Substitutions in a minibinder against a Caenispirillum response regulator

The target is a two-component system response regulator from Caenispirillum, possibly a single domain of the full protein. Its binding site spans several strands and the helices and loops around them, mixing nonpolar and charged side chains.

Target sequence: MNAQPLFLLVEDNRDDAELTREALKEADPRVTLEWARDGEECLEYLRGDKPEPDLILLDLNMPRMDGREALREIKGNEAWRHIPVVILTTSEAEADVMESYRHFANAYMVKPITIDDLIDIMTQLSTFWLNSFLRRPAAI

Starting binder, 64 residues: MSEEEKRHERIFKEVEKIYNKRIEEARKKGESKLKIMILKLKLGLSAQMQPDNLESHLEKLKKQ

The binder meets the site mainly through its second helix. All structures and affinity changes here are computed, and none has been measured. Each mutant is built on the best design so far and compared with it. Substituted residues always belong to the binder, and the partners they contact belong to the target.

1. I36V/Q48Y alters helix 2, where Ile36 has no steady partner and Gln48 rests on Pro84 and Ala105, hydrogen bonding to the Val85 and Ala105 backbone. Predicted affinity increases, and both substitutions are kept. Tyr48 lies against His82, Ile83, Pro84 and Trp129 and hydrogen bonds to Lys75. Val36 stays off the interface, so the ring's wider coverage is the likelier cause, though it is not tested alone.

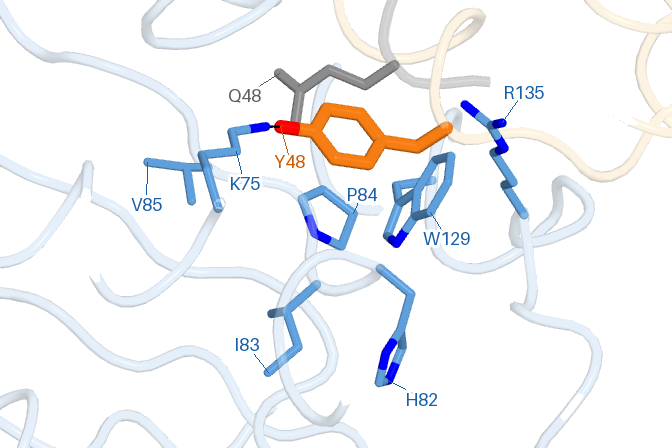
Q48Y with the old side chain in gray, the new in orange, and target residues including Lys75, His82, Pro84 and Trp129 in blue. Dashes in these pictures mark polar contacts in a single prediction; the text follows the consensus of the predictions, so the two can differ.

2. K40V/G44Y replaces Lys40, which forms salt bridges with Asp96 and Glu99, and Gly44, which grazes Asn106 and Ala107. Predicted affinity decreases sharply. Val40 reaches nothing, Tyr44 presses on Asn106 and Ala107, and the binder shifts, losing the salt bridge from its Glu16 to the target's Arg102. Lost charge pairing and crowding at position 44 could both contribute.

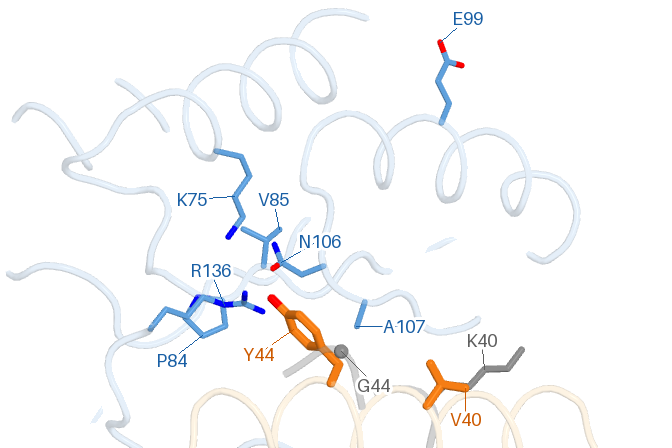
G44Y/K40V near target Glu99, Asn106 and Ala107.

3. H57R changes a helix 3 histidine that lies against Phe128. The result is a decrease in predicted affinity. Arg57 only brushes Phe128, suggesting that a compact ring suits this aromatic surface better than a long, flexible, charged chain.

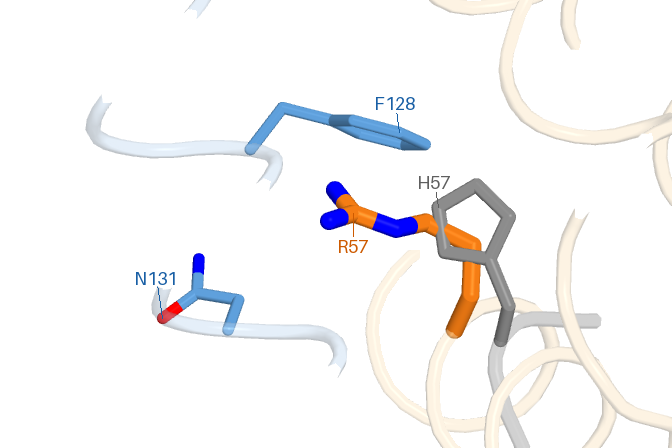
H57R with target Phe128 and Asn131.

4. E16Y/G44T replaces Glu16 in helix 1, the partner of Arg102, and Gly44, lightly touching Asn106 and Ala107. A large decrease in predicted affinity follows. Tyr16 finds no stable contact, Thr44 meets Ala105, Asn106 and Ala107, and the binder moves. Both mutants that enlarge Gly44 shift the pose, which suggests little room there, but each also removes a charged residue.

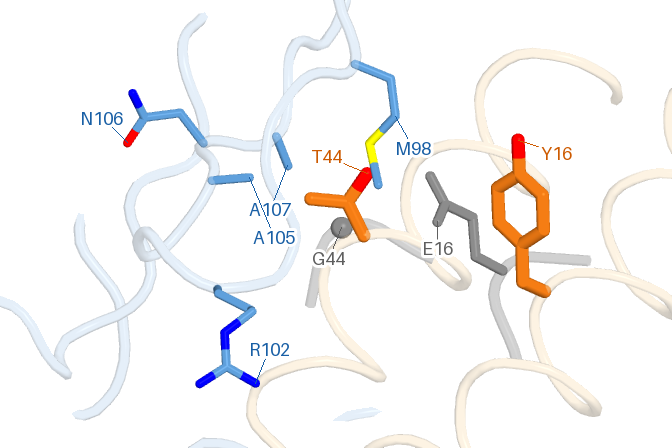
G44T/E16Y near target Arg102, Ala105, Asn106 and Ala107.

5. K40A/L41M changes Lys40, paired with Asp96 and Glu99, and Leu41, seated on Val86 and Leu125. Predicted affinity decreases. Ala40 makes no lasting contact, while Met41 leaves Val86 and spreads over Ala107, Met109, Gln124 and Leu125. The wider reach apparently does not make up for the lost salt bridges, or methionine may itself fit less well.

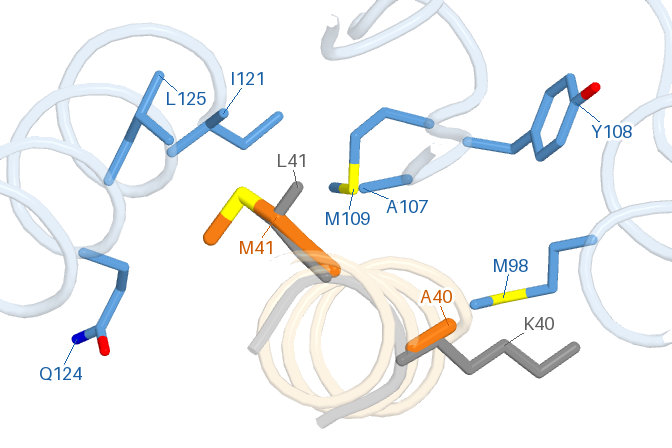
L41M/K40A with target Ala107, Met109, Gln124 and Leu125.

6. E16Q/L41E exchanges the glutamate that pairs with Arg102 and the leucine that rests on Val86 and Leu125. Predicted affinity decreases greatly, and the binder can no longer be placed reliably. Burying a carboxylate among nonpolar side chains is probably costly, although neutralizing Glu16 may add to the loss.

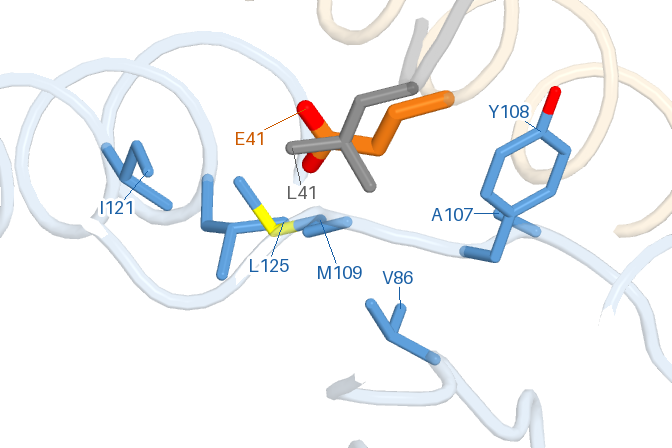
L41E among target Val86, Met109, Ile121 and Leu125.

7. S56Y replaces a helix 3 serine with no consistent target contact. This mutant increases predicted affinity and becomes the best design so far. Tyr56 just reaches Phe133. A larger side chain may extend the edge of the interface, but so light a contact does not fully explain the gain.

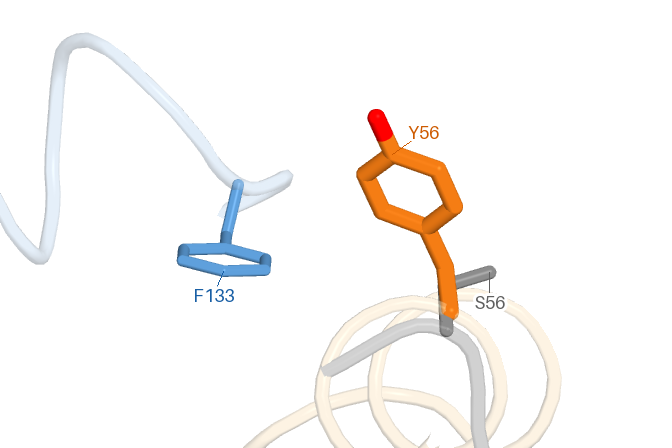
S56Y beside target Phe133.

8. L45F changes the helix 2 leucine that nestles against Phe128 and Trp129. Predicted affinity decreases steeply, with no dependable binding pose. Phenylalanine is also hydrophobic, so the likely problem is shape: a broad, rigid ring may not fit the space that leucine fills.

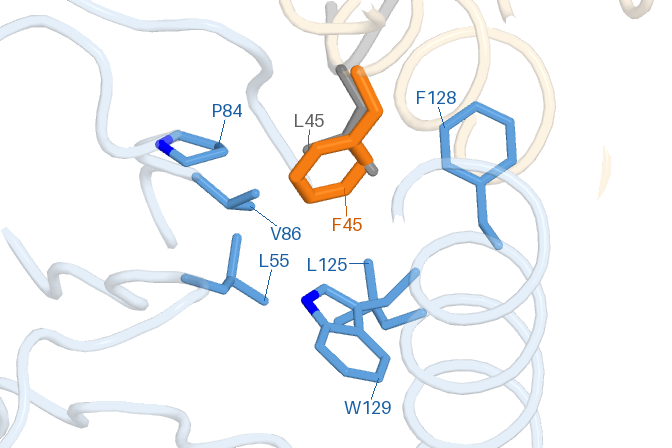
L45F with target Leu55, Val86, Phe128 and Trp129.

9. Y48I/Q50L replaces Tyr48, which here covers His82, Ile83, Pro84, Asn106 and Trp129 and hydrogen bonds to Lys75, Asn106 and the Val85 backbone. It also replaces the loop residue Gln50, which skims Arg136, Pro137 and Ala138. The decrease in predicted affinity is large, and the pose becomes uncertain. Isoleucine lacks tyrosine's reach and hydroxyl, a plausible cause, though Leu50 may share responsibility.

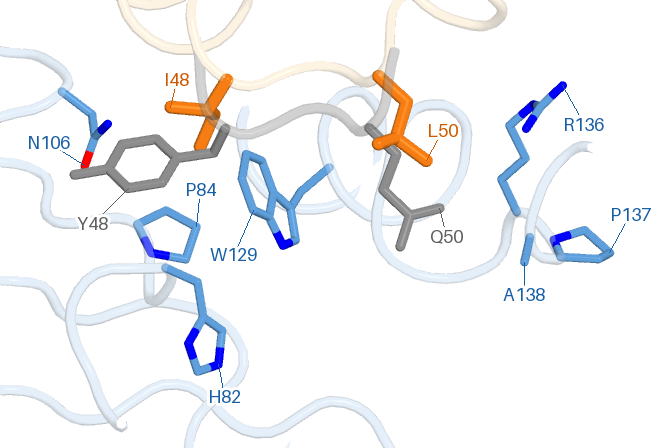
Y48I/Q50L near target His82, Pro84, Trp129 and Arg136.

10. L45P again changes the leucine lying on Phe128 and Trp129. Here predicted affinity decreases drastically, and no credible complex emerges. Proline has a shorter reach and no backbone NH, so it probably both underfills the site and distorts the main binding helix.

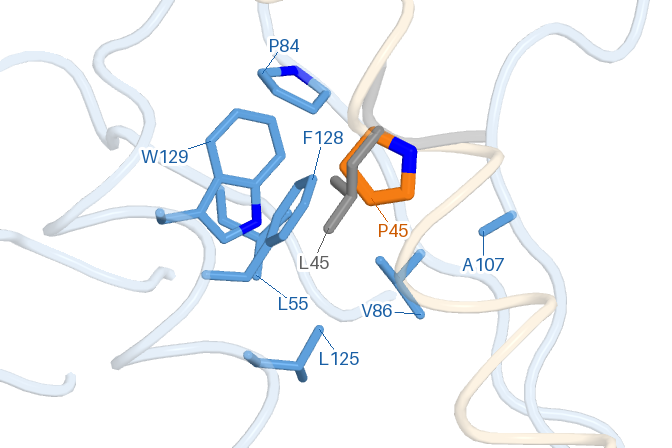
L45P with target Val86, Leu125, Phe128 and Trp129.

11. M37L/Q50Y changes Met37, which spans Met109, Val110 and Ile121, and Gln50, at the fringe of Arg136 to Ala138. The mutant shows decreased predicted affinity. Tyr50 leans on Arg136, but Leu37 keeps only Val110. Methionine's longer, unbranched chain seems better able to cross this nonpolar patch, though the two effects cannot be separated.

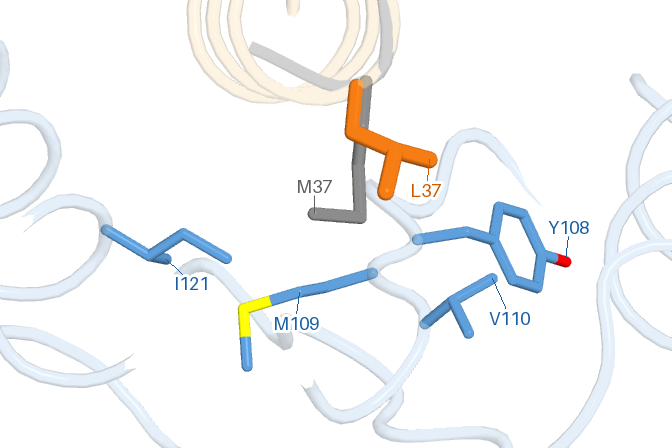
M37L with target Met109, Val110 and Ile121.

12. K42F replaces a helix 2 lysine that lies along Phe128. Predicted affinity decreases. Phe42 touches Gln124 as well as Phe128, but the binder's Leu45 and Tyr48 lose Trp129, and its Met49 loses Phe128. The ring appears to gain local contact at the expense of its neighbors' packing.

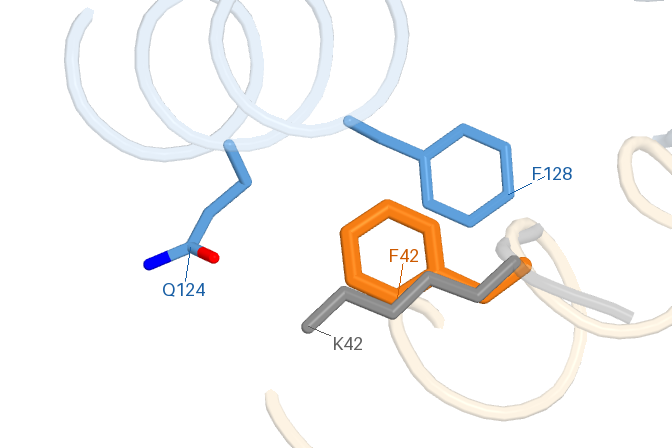
K42F against target Gln124 and Phe128.

13. Y19W/I38M changes Tyr19 in helix 1, in faint contact with Phe128, and Ile38, which sits on Gln124. The pair decreases predicted affinity. Trp19 has no steady partner, while Met38 keeps Gln124 and adds Ile121. These small contact changes offer no clear explanation.

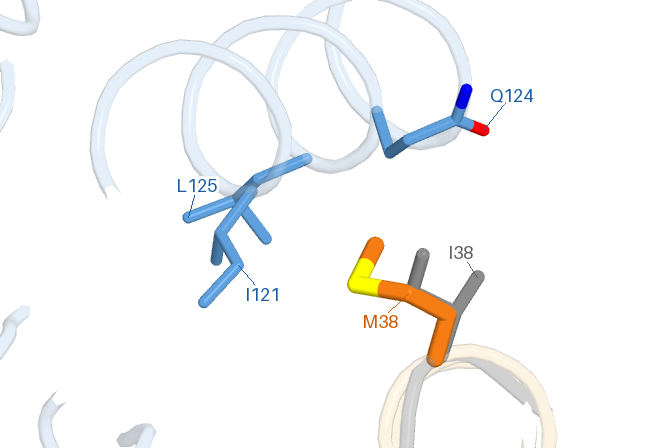
I38M with target Ile121, Gln124 and Leu125.

14. Y48M/Q50D replaces Tyr48, with its broad packing and hydrogen bonds to Lys75, Asn106 and Val85, and Gln50, just touching Arg136 to Ala138. A decrease in predicted affinity results. Met48 holds His82, Pro84 and Trp129 without the hydrogen bonds, and Asp50 loses contact. Methionine may mimic part of the ring's reach, which could explain a milder loss than in the isoleucine mutant, but position 50 also differs.

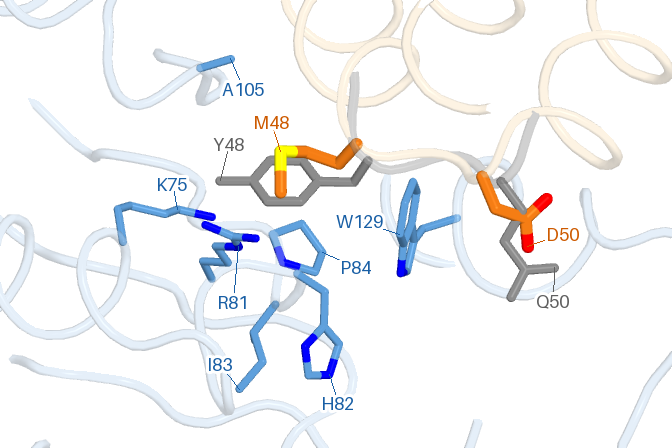
Y48M/Q50D near target Lys75, His82, Pro84 and Trp129.

15. L34K/N53T changes Leu34 in helix 2, which rests on Asp117, Asp120 and Ile121, and Asn53 in helix 3, which grazes Phe133 and Leu134. Predicted affinity increases, and both substitutions are carried forward. Lys34 still packs against Asp117 and Ile121 and forms salt bridges with both aspartates, while Thr53 has no stable contact. A polar tip likely suits this acidic patch better than leucine, though Thr53's share is unknown.

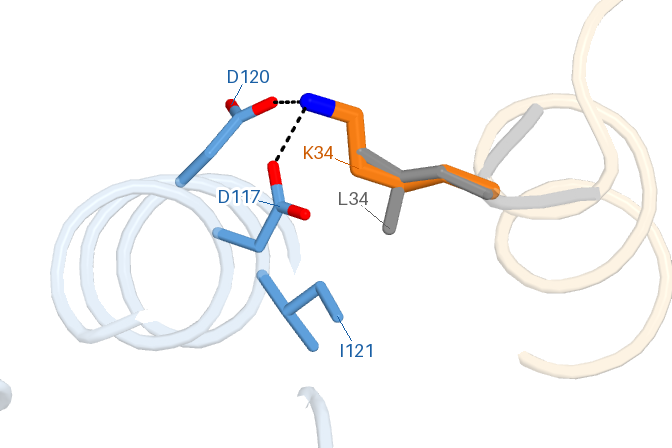
L34K with target Asp117, Asp120 and Ile121.

16. K34Q replaces the lysine that now bridges Asp117 and Asp120 and touches Ile121. Predicted affinity is essentially unchanged, and the best design so far retains lysine. Gln34 packs on Asp117 and hydrogen bonds to its backbone and to Asp120. Hydrogen bonds can apparently stand in for the salt bridges, so a positive charge seems optional.

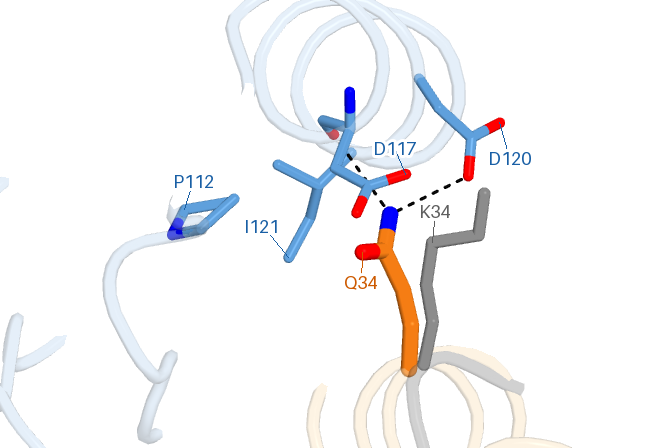
K34Q with target Pro112, Asp117, Asp120 and Ile121.

17. K40R/Y48F changes Lys40, here paired with Glu99, and Tyr48, which covers His82 to Pro84 and Trp129 and hydrogen bonds to Lys75 and the Val85 backbone. Predicted affinity decreases. Arg40 pairs with both Asp96 and Glu99, and Phe48 keeps the packing and adds Ala105 and Asn106, but loses the hydrogen bonds. The missing hydroxyl is the likelier cause, although arginine is not tested separately.

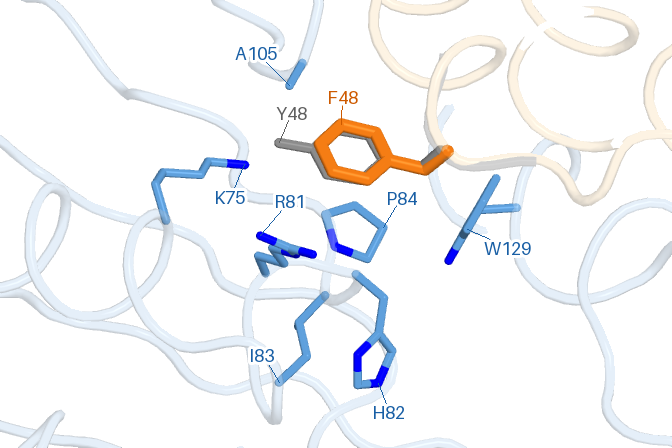
Y48F with target Lys75, His82, Pro84 and Trp129.

The best design overall is mutant 15, carrying L34K/I36V/Q48Y/N53T/S56Y. Its predicted affinity is far higher than that of the starting binder, and its interface is modelled with confidence. In this complex the binder's Tyr56 packs against and hydrogen bonds to the target's Arg135, and its Lys33 forms a salt bridge with Glu92.

Final sequence: MSEEEKRHERIFKEVEKIYNKRIEEARKKGESKKKVMILKLKLGLSAYMQPDTLEYHLEKLKKQ

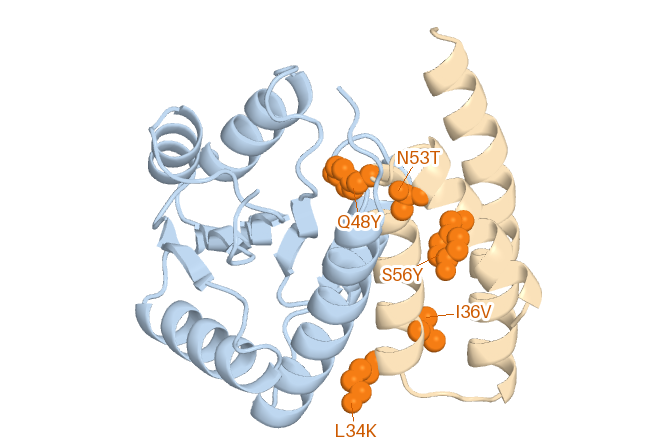
The final complex, with the target in pale blue, the binder in pale orange, and side chains that differ from the start as orange spheres.

For this target, the predictions favor a binder helix with a closely fitted nonpolar center: Met37 across the target's Met109, Val110 and Ile121, Leu41 on Val86 and Leu125, and Leu45 against Phe128 and Trp129. At binder position 48 they favor tyrosine, whose ring covers the target's His82 to Pro84 while its hydroxyl can reach Lys75. The binder's Lys42 and His57 are preferred beside Phe128, with Tyr56 at the edge.

Around that center, they favor polar partners for the target's charges: lysine or glutamine at binder position 34 for Asp117 and Asp120 and, on evidence from paired substitutions only, Lys40 for Glu99 and Glu16 for Arg102. They disfavor phenylalanine at binder positions 42 and 45, proline at 45 and arginine at 57. Less certainly, they argue against a charge at 41, a larger residue than glycine at 44, and loss of the ring or hydroxyl at 48.